A minibinder for the replicative DNA helicase of Frischella perrara

The target is this helicase sequence: MSKSIHSTEVEQAIIGSILINNELIDNTVDLTDDDFYLTQHKIIFSAILNLVNNSKNADIITVLEALTDAQLKSCGGIAYIAELTKIPSTLNFQHYFSILRNYTKARKINTIINYSLKELSNLVFIDVNSSDQLDAKIETDLLNFITNFMKK

The starting binder has 94 residues: SETVAEAIKNIFRIIRRGLRAARRHIEDPEAKRQAAEIFELVYDHGKEEIQELLERHGLDDERVQEVIRESEREFSRDMREFREEVERELRRRR

A model of the two together, with the target as the first chain:
């Protein structure tokens, strides 16, 4: 669980900084909930993004109002959201965003490779012929991802 | 066993081929630097997952560990070469 490719601290810093200064979201390149690994952060950020896209202020109160009771319970409630605003110095926001985006890209590459990891995890040993076909698919998917990465 | 060792070798080979593809196909040296960081994260995660699986299933033997050590040496070599190339390219562009 905790071994997946992410940084809890970087995710917290990004969300907290945006809650303090909503304009920081404009300094990102298409930040979405996919950039967050932790479900509680996906929930909170989606609420923030929806408020900002509708020209509304996103703060602790408006985010609470935007979440269902189930969503609020899942994200740790008002106490967790309040703790996020205590973390940041916004001086390094772009640096933290760069790290966050690198984790997102690494997770996407890992998803492409994950067939080989899942086959090992199931104790089903890949024979030579199956391994060759799986490797070719993975290589094709990796090349496609890298090509899109080169588009900047 | 031999089958497990070959599967592990293939997983690490795929990651190294991804790094080499990034080296070949990315032109912008700043984007290359970012790709190096990304593939290092992928490699470190893959190694951790493999070690955990081996321990959980009692498949951790001497042959498997030698494959992991050799794979790490190969990845470290490829990564060092890639990063040195990126540094040279960044100096040329200033």
């Amino acid at each position: 669980m905790s071994k997946s490719i992410h940084s809890t601290e970087v995710e917290q810093a990004i969300i907290g900084s945006i809650l303090i200064n909503n304009e920081l979201i404009d300094n990102t390149v298409d930040l979405t909930d996919d950039d967050f690994y932790l479900t509680q952060h996906k929930i909170i950020f989606s609420a923030i993004l929806n408020l900002v896209n509708n020209s509304k202020n996103a703060d602790i109160i408006t985010v609470l109002e935007a979440l269902t009771d189930a969503q609020l319970k899942s994200c740790g409630g008002i106490a967790y959201i309040a703790e996020l605003t205590k973390i940041p110095s916004t001086l390094n926001f772009q640096h933290y965003f760069s790290i966050l985006r690198n984790y997102t890209k690494a997770r996407k590459i890992n998803t492409i490779i994950n067939y080989s990891l899942k086959e090992l995890s199931n104790l089903v040993f890949i024979d030579v012929n199956s391994s060759d076909q799986l490797d070719a698919k993975i290589e094709t998917d990796l090349l496609n991802f890298i090509t899109n990465f080169m588009k900047k | 066993s031999e089958t497990v060792a070959e599967a592990i070798k293939n997983i690490f080979r795929i990651i190294r081929r991804g790094l080499r593809a990034a080296r070949r196909h990315i032109e912008d040296p700043e984007a290359k630097r970012q790709a190096a960081e990304i593939f290092e994260l992928v490699y470190d995660h893959g190694k951790e997952e493999i070690q955990e699986l081996l321990e959980r299933h009692g498949l951790d033997d001497e042959r498997v560990q030698e494959v992991i050590r050799e794979s790490e040496r190969e990845f470290s070599r490829d990564m060092r070469e890639f990063r040195e190339e990126v540094e040279r390219e960044l100096r040329r562009r200033r």

The site is a helical surface running from target S98 to M150, together with the target's N-terminal residues and the loop bearing L123 and F125. Hydrophobic residues such as I109, L117, L120 and I146 lie among charged ones such as K105, D135 and E139. The binder meets them with its first two helices. All structures and binding effects here are computed, and none is measured. Each round changes the binder and compares the result with the parent sequence, the best design so far.

What's the verdict on N to Q at position 10, I to Y at 38 and L to K at 53? N10 grazes target S131 and D135, I38 rests against target N102, K105 and A106, and L53 lies on target L120 and S121. Unfavourable, with weaker predicted binding, so the parent sequence stays. No reliable bound structure emerges. A bulky ring at 38 or a charge beside target L120 could be responsible, but the effects cannot be separated.

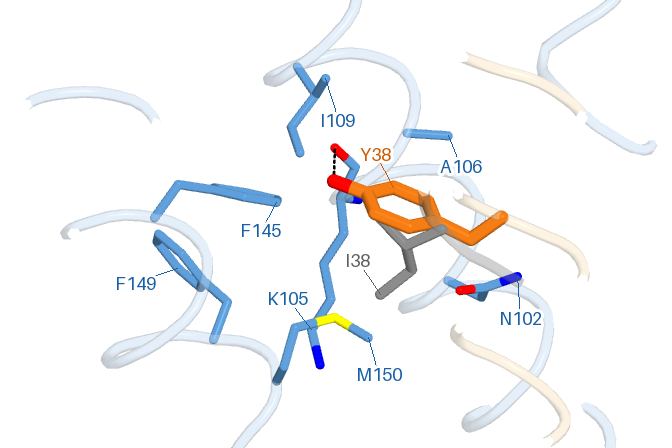
I to Y at position 38 is shown near target N102, K105 and A106, with the old side chain gray, the new one orange and target residues blue. These views use one predicted model apiece and draw its polar contacts as dashes; some don't hold up in repeat predictions, and the text doesn't count them.

Suppose we swap V to I at position 42, where the second helix meets target A106 and I109. Would that be an upgrade? No, a predicted downgrade, and we keep valine. The binder's placement becomes uncertain. Isoleucine adds just one methylene, which suggests there is little spare room here.

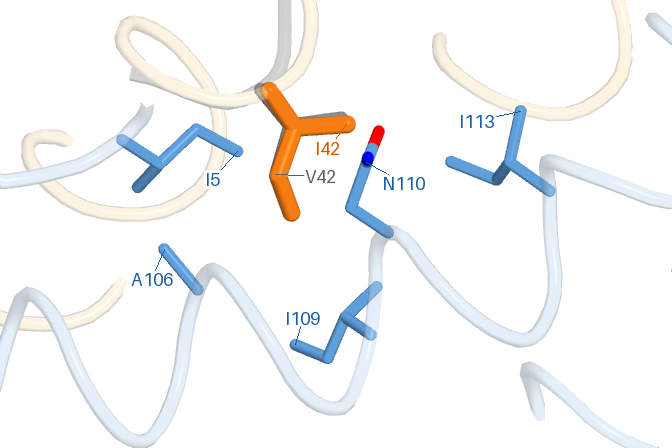
V to I at position 42 is shown near target A106, I109 and N110.

What should we expect from E to Q at position 52 with R to K at 56? E52 forms a salt bridge with target K3, while R56 has no lasting partner. Binding is likely impaired relative to the parent sequence, which stands. The complex cannot be modelled with confidence. Neutralizing the acid that pairs with K3 is a plausible cause, though it is not tested alone.

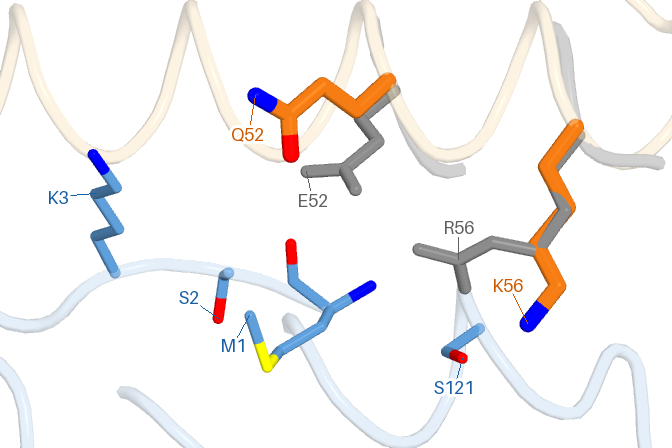
E to Q at position 52 and R to K at 56 are shown near target M1, S2 and K3.

Is the binder improved by R to E at position 13, I to V at 26 and F to M at 39? R13 brushes target D135, I26 in the connecting loop covers target I146 and M150, and F39 touches target I109 and I146. It appears not; predicted binding worsens, and all are dropped. No dependable pose results. An acid near D135 may be repelled, and the other substitutions may thin the hydrophobic packing.

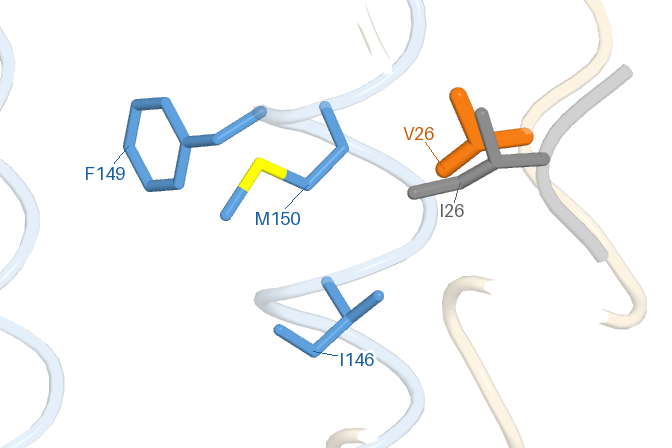
I to V at position 26 is shown near target I146, F149 and M150.

How do we judge I to A at position 15, E to D at 27 and I to K at 50? I15 and E27 only skim target I113 and M150, respectively, while I50 leans on target L117. Neutral: computed binding is about the same, and the parent sequence remains. A15 settles against I113, and D27 has no steady contact. K50 still reaches L117 and hydrogen bonds to target N114, but binder E37 loses its bond to target N102. Gains and losses may cancel.

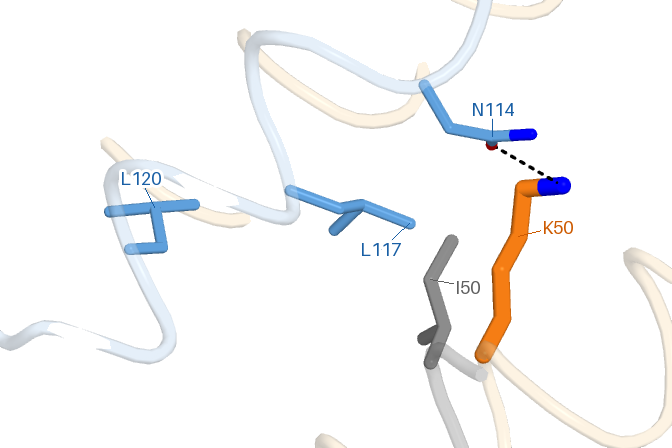
I to K at position 50 is shown near target N114, L117 and L120.

Would it be an upgrade to change A to Q at position 7, A to M at 21 and Q to E at 34? A7 makes no regular contact, A21 barely reaches target L143 and I146, and Q34 hydrogen bonds to target N102. Yes, a large predicted upgrade, and this becomes the parent sequence. M21 spreads over target E139, L142, L143 and I146. Q7 grazes target E119 and I126, E34 keeps only light contact, and binder N10 gains a hydrogen bond to target D135. Methionine filling a hydrophobic patch is a tempting explanation, but the credit belongs to the set.

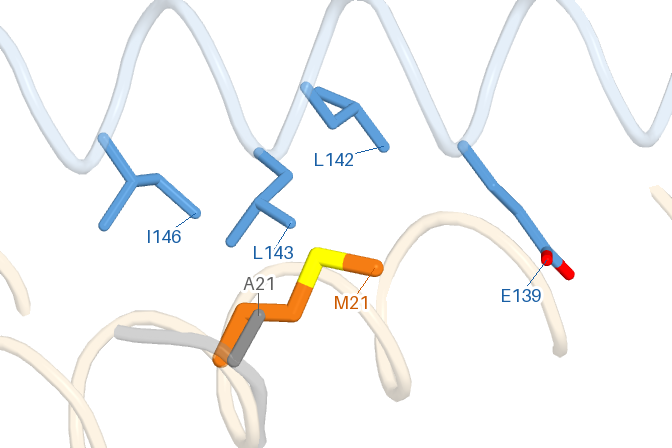
A to M at position 21 is shown near target E139, L142, L143 and I146.

Where does P in place of I at position 14 leave us? I14, on the first helix, sits against target I113 and I138. Binding is likely comparable, so isoleucine stays. Proline keeps only I113, and binder N10 loses its bond to target D135, while binder Q7 picks up target F125. Proline usually strains a helix, and the contacts do not explain this tolerance.

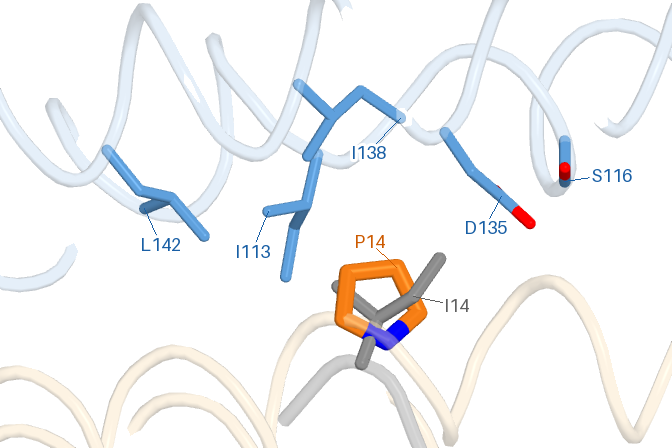
I to P at position 14 is shown near target I113 and I138.

Does E to M at position 49 improve the binder? E49, on the second helix, touches target S2 and L117. It appears not; modelled binding worsens, and we keep glutamate. Methionine finds no stable partner, and neighbouring binder I50 slips off L117. Glutamate may better suit the polar, exposed start of the target chain.

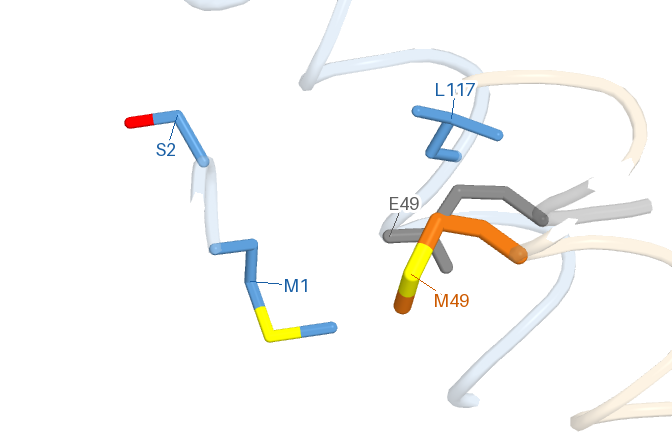
E to M at position 49 is shown near target M1, S2 and L117.

What's the verdict on N to D at position 10 with E to H at 49? N10 hydrogen bonds to target D135, and E49 lies against target S2 and L117. Strongly unfavourable, with much weaker predicted binding, so neither is kept. There is no trustworthy pose to inspect. D10 would set one acid against another, and replacing E49 has already proved costly in the model, so both may contribute.

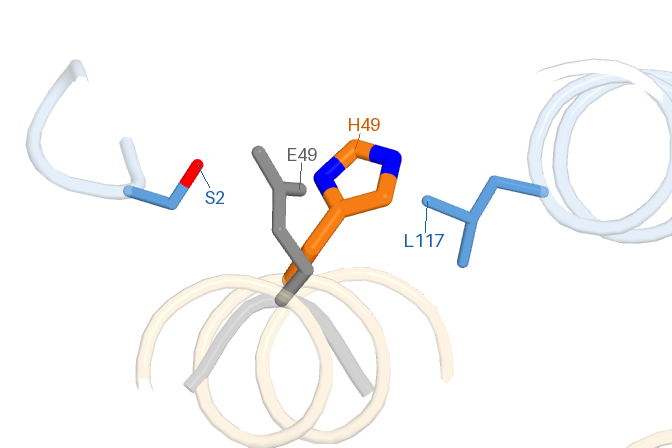
E to H at position 49 is shown near target S2 and L117.

Suppose we swap N to R at position 10, the partner of target D135. Is that an upgrade? Yes, a predicted upgrade, and it enters the parent sequence. R10 forms salt bridges with both target E119 and D135. A long, positive side chain seems well matched to these acids, and since it is the only substitution, the gain can be assigned to it.

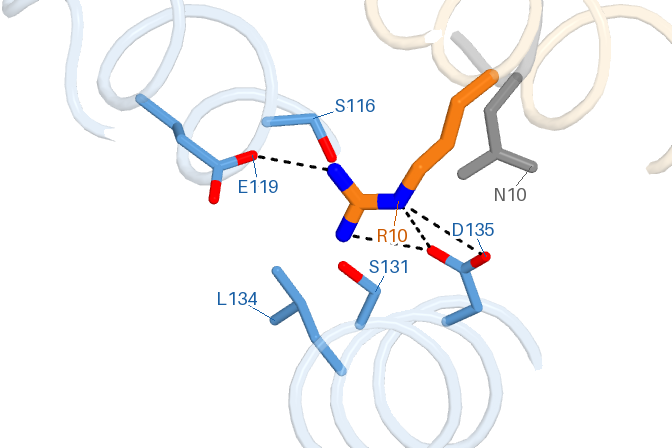
N to R at position 10 is shown near target E119 and D135.

What do we expect of T to R at position 3 with A to K at 31? T3 rests on target F125, and A31 lightly touches target M150, K151 and K152. Binding is likely improved, and both join the parent sequence. R3 stays on F125, while K31 lies along K152 and hydrogen bonds to its backbone, despite the like charge of target K105 nearby. Binder Q7 also gains hydrogen bonds to target E119 and the S116 backbone, and binder E49 to target S2. These added bonds may explain the pair's benefit.

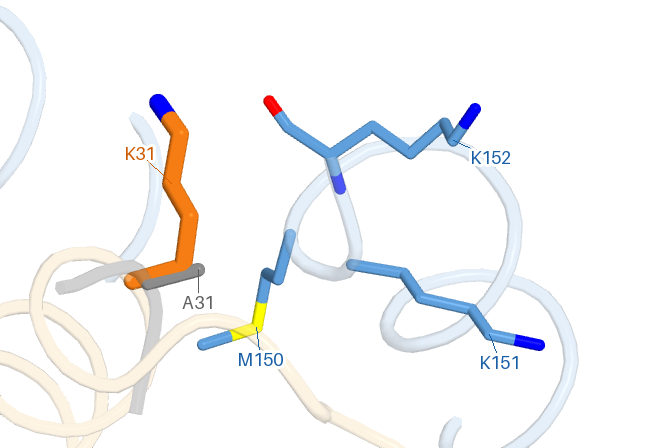
A to K at position 31 is shown near target M150, K151 and K152.

Is the binder improved by E to Q at position 37, F to E at 39 and L to F at 53? E37 skims target N102, F39 covers target I109 and M150, and L53 meets target L120 and S121. It appears not; predicted binding worsens sharply, and the parent sequence stands. The model finds no convincing placement. Burying a charge at 39 is a likely culprit, though a ring at 53 might also crowd the site.

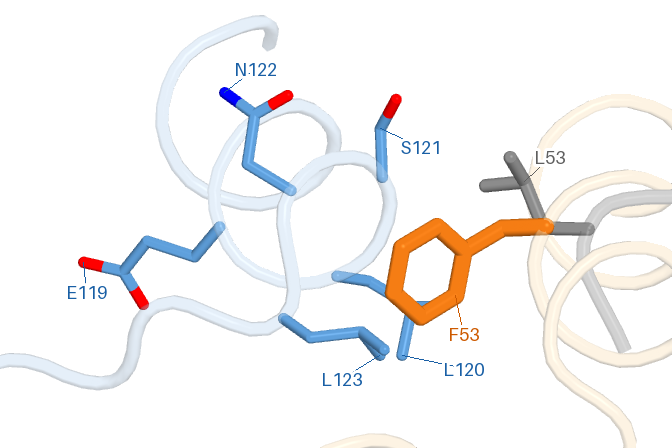
L to F at position 53 is shown near target L120, S121 and L123, with the variant laid onto the earlier design's pose.

How does I to S at position 26 fare? This loop isoleucine contacts target I146, M150 and K151. Unfavourably, with weaker computed binding, so it is not adopted. Serine retains only M150, and a new salt bridge from binder E34 to target K105 does not make up the difference. The patch probably needs a larger hydrophobic side chain.

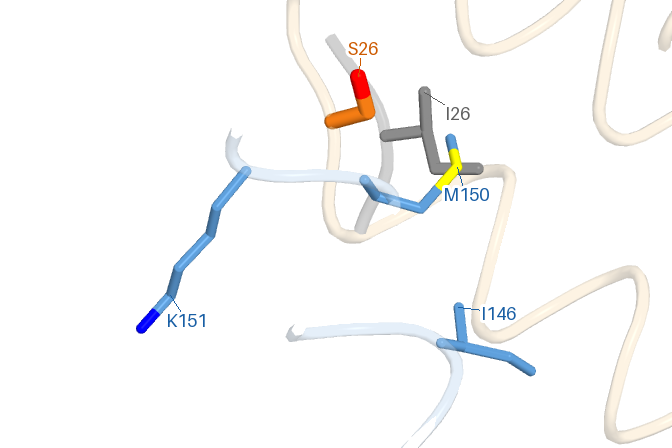
I to S at position 26 is shown near target I146, M150 and K151.

Would E to N at position 37, which barely reaches target N102, be an upgrade? No, more of a wash in the prediction, and E37 stays. Asparagine makes the same glancing contact, while binder E49 loses its hydrogen bond to target S2. The charge at 37 seems to matter little.

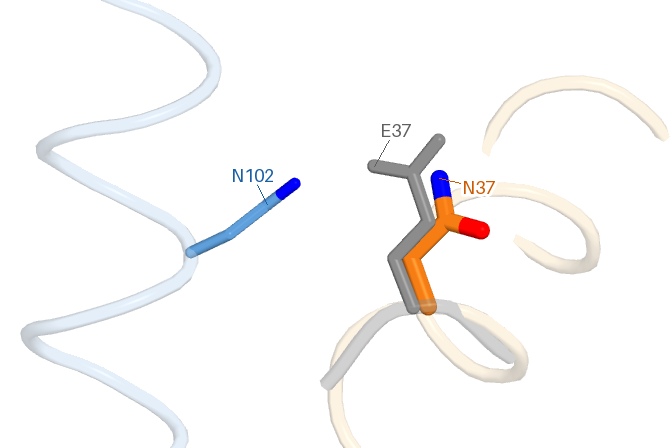
E to N at position 37 is shown near target N102.

What is expected from I to M at position 15, R to H at 17 and L to F at 41? I15 touches target I113, R17 forms a salt bridge with target E139, and L41 nestles against target Y103 and A106. Binding is likely much impaired, and we discard the set. M15 keeps I113, H17 trades the salt bridge for a hydrogen bond, and F41 contacts target I5 instead of its old partners. Binder I14, I26 and L59 lose contacts too. Weaker charge pairing and a displaced ring may share the blame.

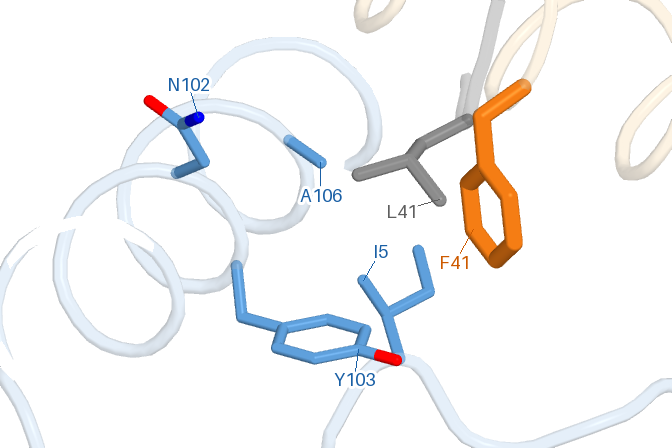
L to F at position 41 is shown near target I5, Y103 and A106.

Does I to V at position 15, against target I113, improve the binder? It appears not; little changes in the prediction, and isoleucine remains. Valine only brushes I113. With alanine also tolerated in an earlier round, this contact seems to contribute little.

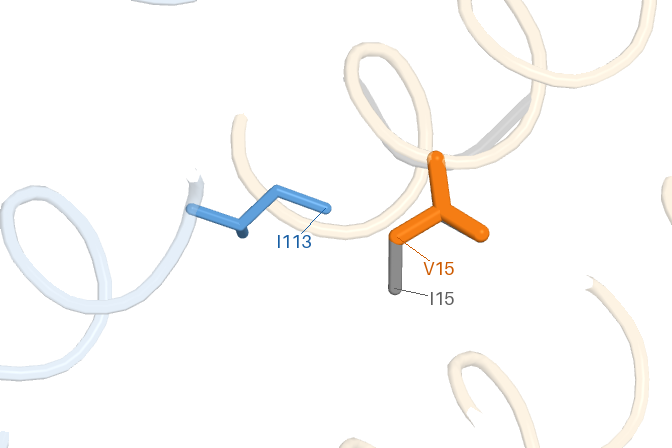
I to V at position 15 is shown near target I113.

What's the verdict on V to A at position 4 with V to W at 42? V4 grazes target L120 and F125, and V42 fits against target A106 and I109. Strongly unfavourable, with far weaker predicted binding, so both valines stay. No credible complex is obtained. Since even isoleucine is disfavoured at 42, crowding by tryptophan is the likelier cause.

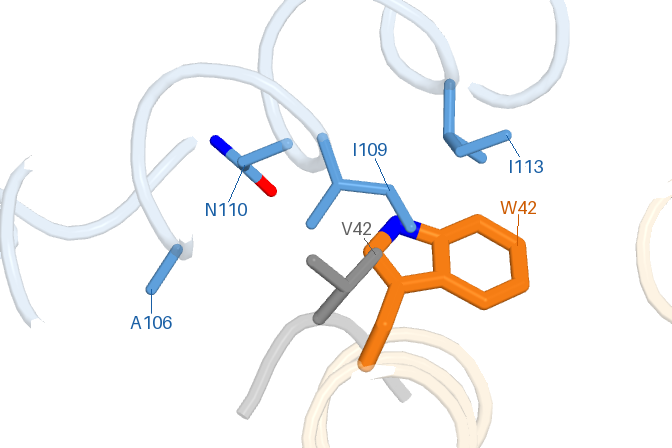
V to W at position 42 is shown near target A106, I109, N110 and I113.

Suppose we swap M to A at position 21 and E to D at 37. M21 spans target E139, L142, L143 and I146, and E37 skims target N102. Would that be an upgrade? No, a predicted wash, and the parent sequence holds. A21 barely reaches L143 and I146, D37 stays marginal, and binder I14 gains contact with target D135. Methionine's broad packing thus looks dispensable here, which cautions against crediting it alone for the earlier gain.

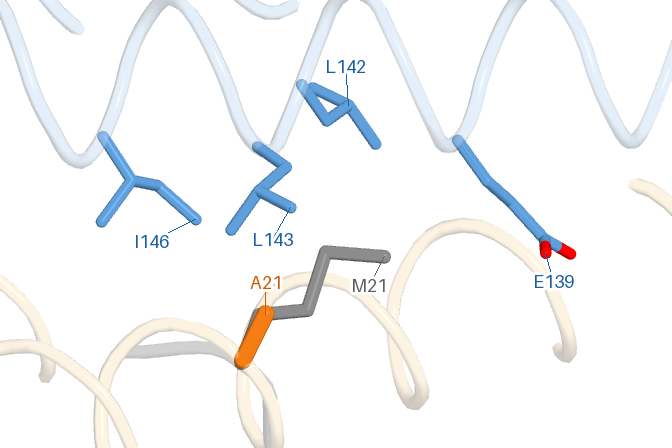
M to A at position 21 is shown near target E139, L142, L143 and I146.

The best design carries R3, Q7, R10, M21, K31 and E34. It is confidently modelled and predicted to bind far better than the start: SERVAEQIKRIFRIIRRGLRMARRHIEDPEKKREAAEIFELVYDHGKEEIQELLERHGLDDERVQEVIRESEREFSRDMREFREEVERELRRRR

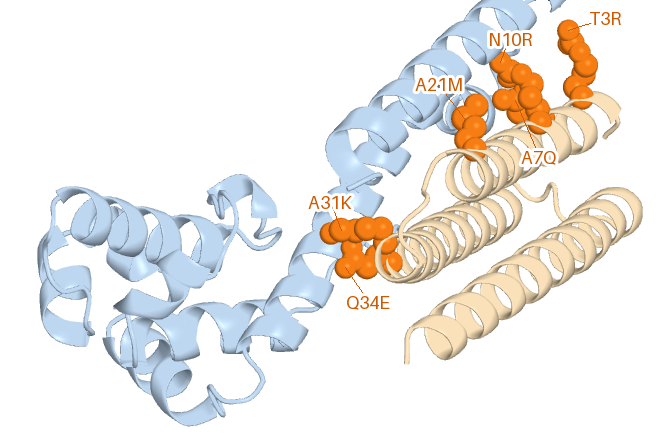
The whole final complex is shown with the target pale blue, the binder pale orange and the side chains that differ from the start as orange spheres.

So what does this target want? The predictions favor positive binder residues facing its acids: R10 between target E119 and D135 and, less directly tested, R17 at target E139. They favor a small valine at 42 against target A106 and I109, a sizeable hydrophobe at 26 over target I146 and M150, and glutamate at 49, probably also 52, by the target's N-terminus. Binder I11, I38, F39, L41 and L53 supply further hydrophobic packing, though none is tested alone. Q7 and K31 add hydrogen bonds, with benefits seen only in combination. Positions 14, 15, 21 and 37 look more forgiving. The predictions argue against enlarging 42, shrinking 26 or replacing E49, and, more tentatively, against acids facing target D135 and against charges or larger rings in the second helix's hydrophobic contacts at 38, 39, 41 and 53.